The target is a phage gp6-like head-tail connector protein, and the site is a largely helical patch of its surface.

Target sequence: MEQITNDVLEQFKARMRITHSAEDDNLKRLLSFSISAIKSSCGPFDINGTEDTDQRAKELVFERTRYAYNDAVEYFEDNFLSDLTSLGISLITTTTTTMSEG

Starting nanobody sequence: EVQLVESGGGLVKPGGSLRLSCAASGFKGPIDYMAWFRQAPGKEREFVSAIDEGGTTYYVDSVKGRFTISRDNAKNSLYLQMNSLRAEDTAVYYCAAIRRLPNLRLRIHYWGQGTLVTVSS

Here is the predicted structure of the unmutated complex.
């Protein structure tokens, strides 16, 4: 489970206009699931990072978490497929080509 | 054998245009994504543009509006039209074939050998 800083939590709460702390544990859980999901689909990033790809990944994490908070997470991937693909391409590390014909 | 062969690189003045081509051969099935990457001297290879088999395009921000990627599925060819070239576009440009894994993760399956683009006064 990815550890969620208070700064990340507060940024998400500000985005959602949530001003109370009653749901903080649940929001941290949803944020952590979203970080794991975006890493699985797109590749590695730092949620606290300053690189362009880290910031783009953070936006997708927040959007997935918003969908999950509103009981709509099953629509997230279809609605953001283009952005997820763009991030995934940007996160490809250059490696020696592995040849396979089958 | 699978091959990706780039062509169309050269020397061009700032503000000029070049059209890169990549001929793909030896593939036994559809190619999920074809892409251009570039590598400037002393830098890591970086993404430039990609296109999927359905024609959806992707660009790094620094080239949007100046570069246009296209694909001819019948010829298995990939193109990059580069307009309004700048010194910062100087690099070796590589064609790549990308596969999407079942978990949506993308992986470069094959690289081309590269074509040099030099933008200089």
């Amino acid at each position: 489970m990815e550890q969620i800083t208070n700064d990340v939590l507060e940024q998400f709460k500000a985005r959602m206009r949530i001003t109370h702390s009653a749901e903080d544990d649940n929001l941290k859980r949803l944020l952590s699931f979203s970080i794991s999901a975006i890493k699985s689909s797109c590749g590695p990033f730092d949620i606290n990072g300053t690189e362009d790809t880290d910031q783009r990944a953070k936006e997708l994490v927040f959007e997935r978490t918003r969908y999950a908070y509103n009981d709509a997470v099953e629509y997230f991937e279809d609605n953001f497929l283009s952005d997820l693909t763009s991030l995934g391409i940007s996160l490809i590390t250059t490696t020696t080509t592995t040849m396979s014909e089958g | 054998e699978v091959q990706l062969v780039e062509s169309g690189g050269g020397l061009v003045k700032p503000g000029g245009s070049l059209r890169l081509s990549c001929a793909a051969s030896g593939f036994k099935g559809p190619i999920d994504y074809m892409a251009w990457f570039r590598q400037a001297p002393g830098k890591e290879r970086e993404f430039v543009s990609a296109i999927d088999e359905g024609g959806t395009t992707y660009y790094v921000d620094s080239v949007k509006g100046r570069f246009t990627i296209s694909r001819d599925n019948a010829k298995n060819s990939l193109y990059l039209q580069m307009n309004s070239l700048r010194a910062e576009d100087t690099a070796v440009y590589y064609c790549a074939a990308i596969r999407r894994l079942p978990n949506l993760r993308l992986r470069i399956h094959y690289w081309g050998q590269g074509t040099l683009v030099t933008v200089s006064s």

The site includes target residues K39 to G43 and a stretch from E77 to T95. Numbering runs sequentially along each chain rather than following an antibody scheme. Every structure and binding effect here is computed, and none is measured. Each mutant is made from and compared with the running best, initially the starting nanobody, and mutations always refer to the binder.

Q: Can the L106Y mutant out-bind the running best in the prediction?

A: No, it falls short. In the binder's CDR3 loop, L106 lies against target T85, G88, I89 and I92. Tyrosine brings a larger ring and a hydroxyl to this mostly nonpolar patch. Either could be unwelcome, but the mutant cannot be placed reliably enough to tell.

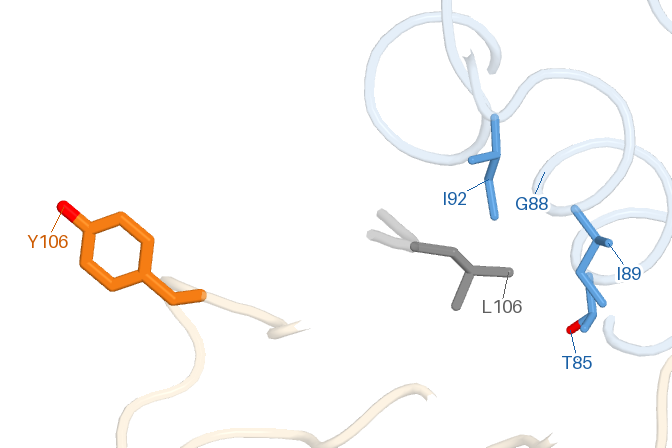
L106Y is overlaid on the earlier pose, with the old side chain gray, the new one orange and target T85, G88, I89 and I92 blue. The close-ups each come from a single predicted structure, whose polar contacts are dashed; the text counts only contacts that most of the models share.

Q: Is N103D/L104I predicted to bind worse than the running best?

A: Yes, it is worse. In CDR3, N103 grazes target S40 and S41, while L104 rests on target E77. The mutations add a negative charge and move a side-chain branch closer to the backbone. No dependable binding pose emerges, and their effects cannot be separated.

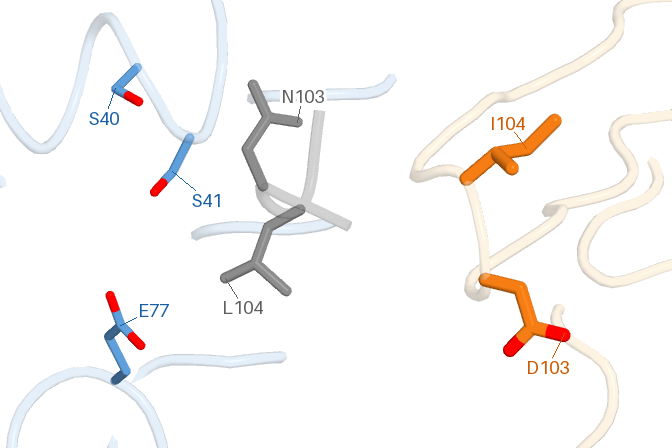
N103D/L104I is overlaid on the earlier pose beside target S40, S41 and E77.

Q: Does K28L/N103G leave predicted binding unchanged?

A: No, it goes down. K28 in CDR1 has no lasting contact with the target, and binder N103 only brushes target S40 and S41. Glycine may loosen CDR3, but the mutant's placement is uncertain and these sparse contacts explain little.

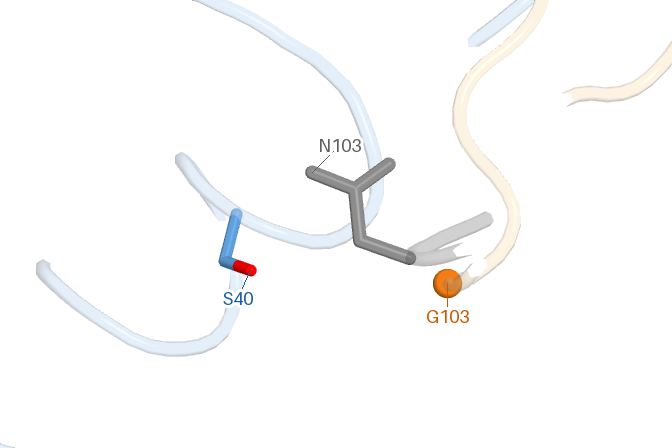
N103G is shown near target S40.

Q: Does Y33F help or hurt predicted binding?

A: It helps greatly, and this mutant becomes the running best. Both tyrosine and phenylalanine at this CDR1 position sit against target T85, and they differ only by a hydroxyl. Elsewhere, binder N103 gains hydrogen bonds to the side chain and backbone of target S40, and its own backbone bonds to target S41. Removing the hydroxyl may let the ring and CDR3 settle more closely onto the target.

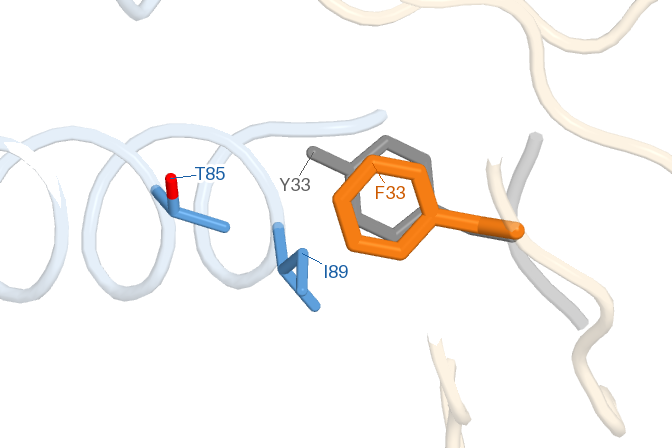
Y33F is shown with target T85 and I89.

Q: Is Y58L/L104F expected to out-bind the running best?

A: No, it falls far short. Y58 in CDR2 covers target T85, S86 and I89, and binder L104 meets target E77 and L81. Shrinking one side chain while enlarging the other may upset the fit along this helix, though there is no trustworthy pose to confirm it.

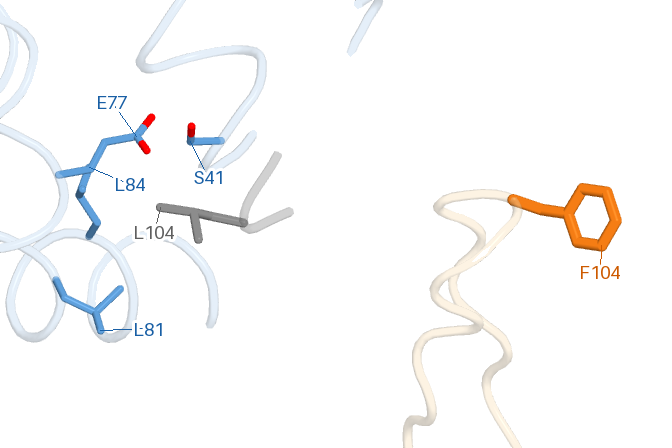
L104F is superimposed on the earlier pose near target S41, E77, L81 and L84.

Q: Is N103G/I108A a worse binder than the running best in the model?

A: Yes, much worse. Glycine loses all of N103's hydrogen bonds to target S40 and S41. Further along CDR3, I108 rests on target I92, whereas the small alanine meets target M99 instead. Binder R100 also loses its hydrogen bond to target T85, and binder L106 leaves target I92. New packing by binder F33 and I98 apparently cannot compensate.

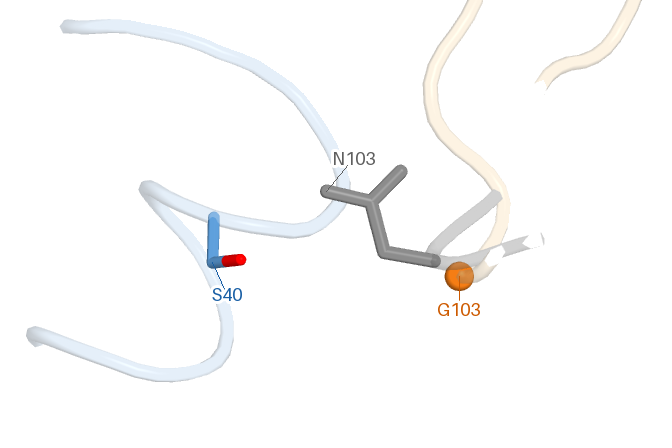
N103G appears beside target S40.

Q: Does computed binding stay the same with F33Y/L106F?

A: No, it drops sharply, and no convincing pose remains. The hydroxyl returns to the ring facing target T85, and a bulkier side chain replaces the leucine on target G88, I89 and I92. Undoing Y33F could account for the loss, so this says little about L106F itself.

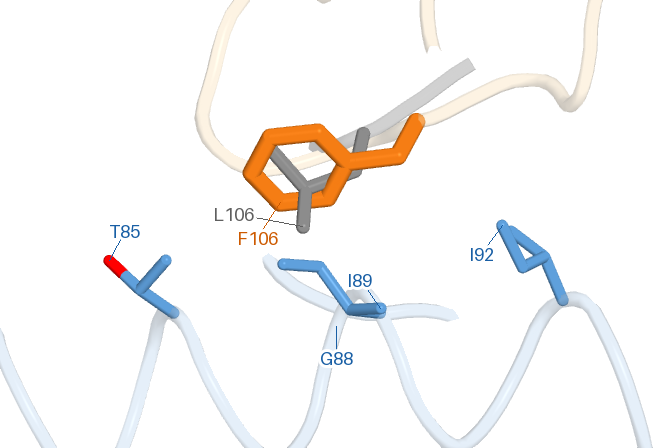
L106F is shown with target T85, G88, I89 and I92.

Q: Does L104F alone help or hurt modelled binding?

A: It hurts badly. Binder L104 fits against target E77 and L81, and with phenylalanine the nanobody has no reliable placement. Both residues are hydrophobic, which suggests that the ring's size or shape is the difficulty in this version of the binder.

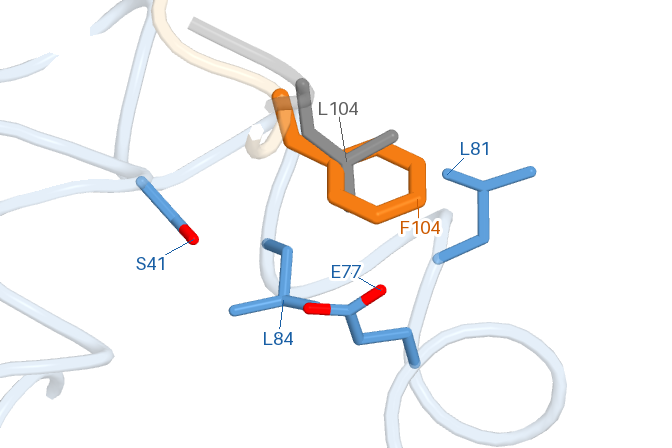
L104F is shown among target S41, E77, L81 and L84.

Q: Can Y58L/N103G beat the running best in predicted binding?

A: No, it falls well behind. It removes the CDR2 ring lying on target T85, S86 and I89, along with the CDR3 side chain that hydrogen-bonds to target S40. Weakening both areas plausibly explains why its pose is unresolved.

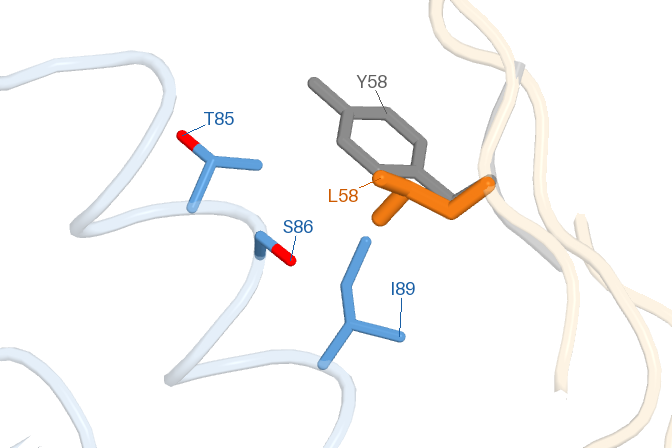
Y58L is laid onto the earlier pose by target T85, S86 and I89.

Q: Is R100N/I108M expected to bind less well than the running best?

A: Yes, far less well. R100 in CDR3 both packs against and hydrogen-bonds to target T85, while binder I108 touches target I92. Asparagine may be too short to reach, and methionine is more flexible than isoleucine. Without a credible pose, neither can be singled out.

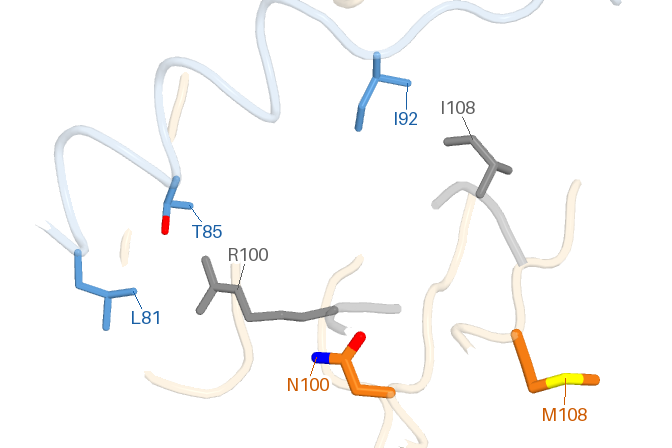
R100N/I108M is laid onto the earlier pose near target L81, T85 and I92.

Q: Does Y58L/L104F/L106F leave modelled binding unchanged?

A: No, it goes up, and all three mutations join the running best. Binder L58 keeps contact with target T85 and trades S86 and I89 for S82. Binder F104 retains target E77 and L81, adds S41, C42 and L84, and forms a backbone-to-backbone hydrogen bond with S41, bridging both parts of the site. Binder F106 adds target T85 to G88, I89 and I92. Hydrogen bonding to target S40 passes from binder N103 to R105, and binder R100 loses its bond to target T85.

Only L106F distinguishes this mutant from the much poorer Y58L/L104F, so it makes the difference in that setting. The two CDR3 rings may need each other to seat the loop.

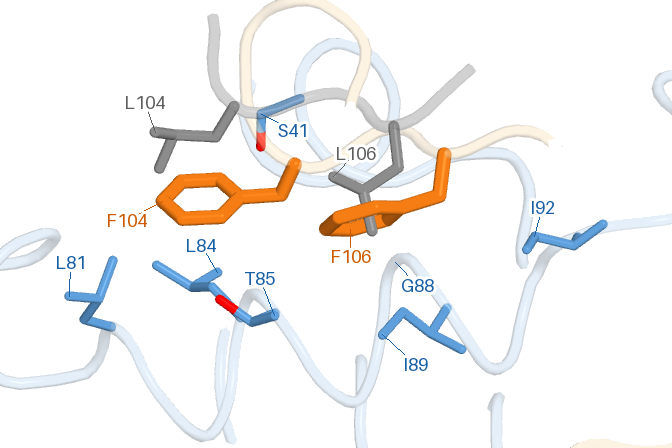
L104F/L106F is shown with target residues including S41, L81, L84, T85, I89 and I92.

Q: Is R105S/I108L predicted to help or hurt binding?

A: It hurts considerably. R105 in CDR3 hydrogen-bonds to the backbone of target K39 and S40 and leans on C42. The shorter serine bonds to the backbone of target S41 instead. Meanwhile, binder I108 contacts target I92 and T97, but leucine only skims I92. Lost reach and looser packing may both contribute.

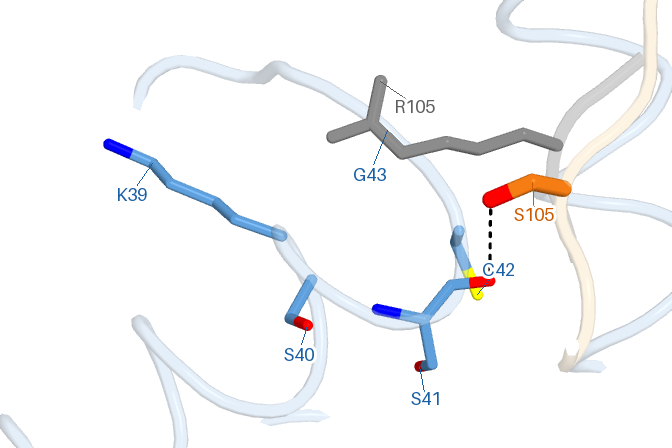
R105S is shown alongside target K39 through G43.

Q: Can R105K/F106L out-bind the running best in the model?

A: No, it trails by a wide margin and has no well-defined pose. Lysine keeps the charge but lacks arginine's broad hydrogen-bonding group, which suits the backbone of target K39 and S40. F106L removes the ring from target T85, G88, I89 and I92. It also recreates the unfavorable Y58L/L104F combination, so lysine need not be to blame.

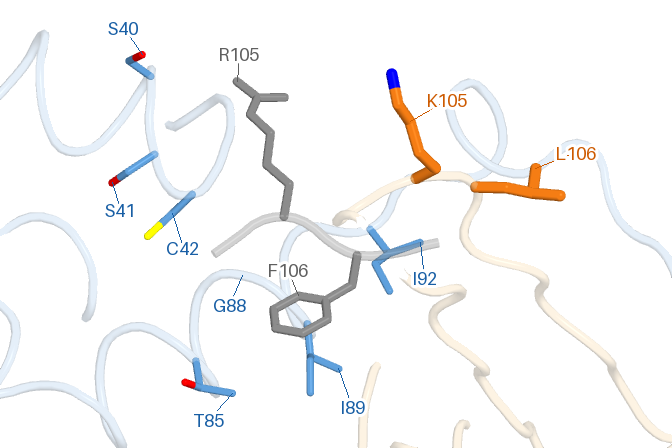
R105K/F106L is superimposed on the earlier pose near target residues including S40, C42, T85, I89 and I92.

Q: Is computed binding worse for I98L/P102S than for the running best?

A: No, it is better, and both CDR3 mutations carry forward. Binder I98 hardly reaches target I89, whereas leucine packs against it. Binder P102 has no stable contact, and serine just grazes target S41. Binder E44 and R105 gain packing on target T94 and S41, respectively, although some contacts disappear, including R105's bond to target S40. Better hydrophobic fit or a less constrained loop could explain the gain.

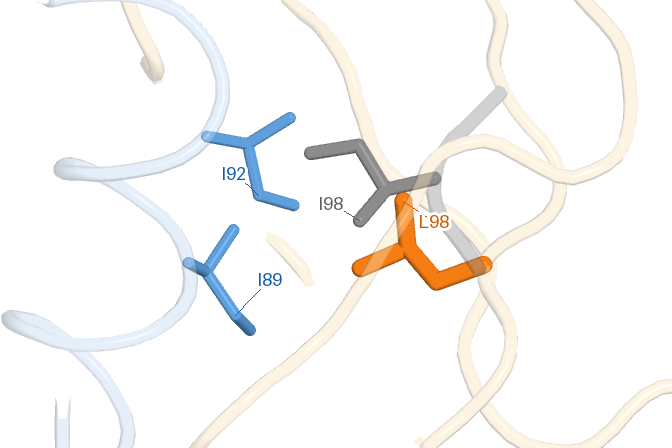
I98L is shown with target I89 and I92.

Q: Is predicted binding unchanged by F33H/L98I/F104L?

A: No, it falls steeply. A more polar ring replaces the one facing target T85, the leucine on target I89 reverts, and the phenylalanine spanning target S41, C42 and the E77 to T85 stretch shrinks. Any of these might weaken packing, but the mutant's contacts cannot be assigned with confidence.

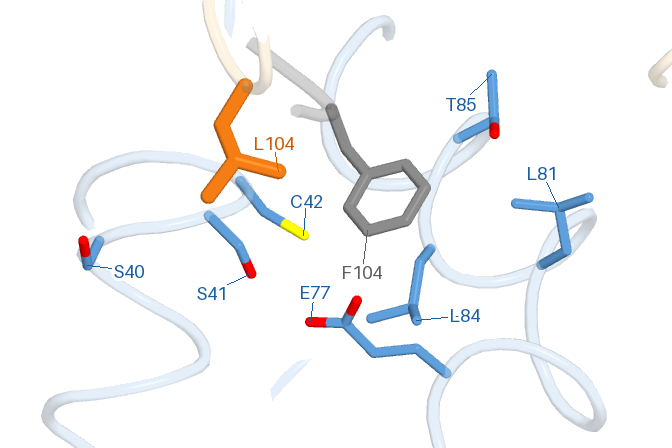
F104L is overlaid on the earlier pose among target residues including S41, C42, E77, L81 and L84.

Q: Does F33T/N103S/F104L help or hurt computed binding?

A: It hurts severely. All three side chains get smaller: F33 on target T85, N103 on target S41, and the bridging F104. No secure pose is found. Sharing F104L with the previous mutant fits a need for that ring, but both also replace binder F33.

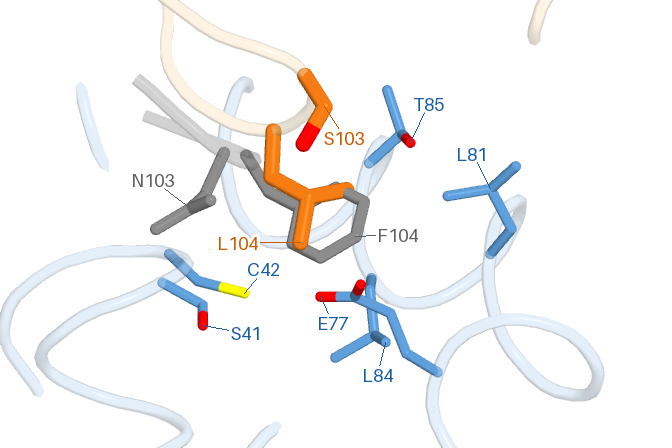
N103S/F104L is shown with target S41, C42, E77, L81, L84 and T85.

Q: Is R107E/H109V predicted to out-bind the running best?

A: Yes, and it becomes the running best. At CDR3 position 107, arginine and glutamate alike only brush target I92, and neither residue at binder position 109 holds a contact. Elsewhere, binder F33 gains target I89, binder L98 gains target I92, and binder R105 trades packing on target S41 for its former backbone partner, S40. The mutated residues' own contacts do not explain the gain, which may be indirect.

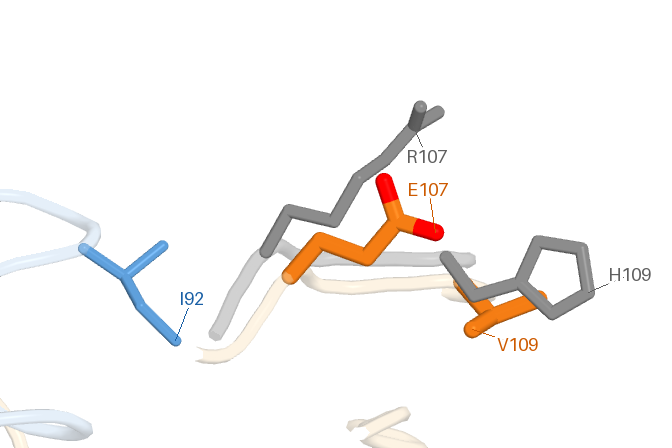
R107E/H109V is shown near target I92.

The best design overall carries Y33F/Y58L/I98L/P102S/L104F/L106F/R107E/H109V. It is predicted to bind far better than the starting nanobody, with a confidently modelled interface.

Final sequence: EVQLVESGGGLVKPGGSLRLSCAASGFKGPIDFMAWFRQAPGKEREFVSAIDEGGTTLYVDSVKGRFTISRDNAKNSLYLQMNSLRAEDTAVYYCAALRRLSNFRFEIVYWGQGTLVTVSS

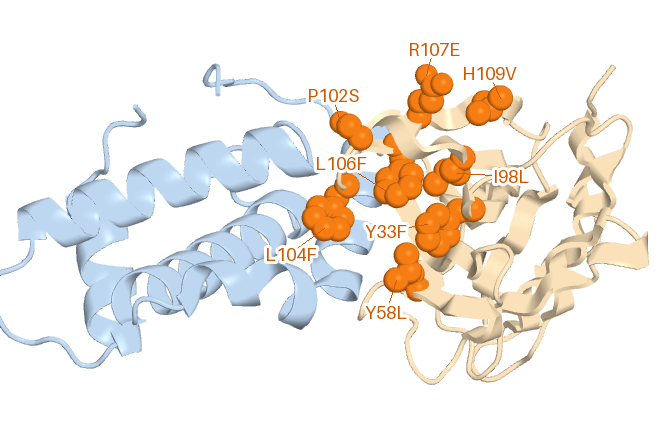
The final complex shows the target in pale blue, the binder in pale orange and the side chains that differ from the start as orange spheres.

The predictions favor a binder that covers target T85, I89 and I92 with nonpolar side chains: phenylalanine at 33 and 106, leucine at 98 and isoleucine at 108. Binder L58 meets target S82 and T85, and binder F104 links target S41 and C42 to E77, L81 and L84, but both are favored only alongside F106. At the polar edge, binder N103 rests on target S41, while the long hydrogen-bond donor R105 reaches the backbone of target K39 and S40.

The nanobody's framework completes the modelled interface, though no mutant tests it. Its aromatic F37, F47 and W111 lie along target S86 to T93, and its E44 and the backbone of R45 hydrogen-bond to target T95 and T93, respectively.

The predictions argue against tyrosine at binder positions 33 and 106, and against enlarging 104 on its own. They also disfavor mutants that replace N103, R105 or I108, or shrink the established aromatic rings, although that evidence comes from combined mutations. Above all, they favor hydrophobic side chains chosen to fit together, since a ring that hurts alone can belong to a better combination.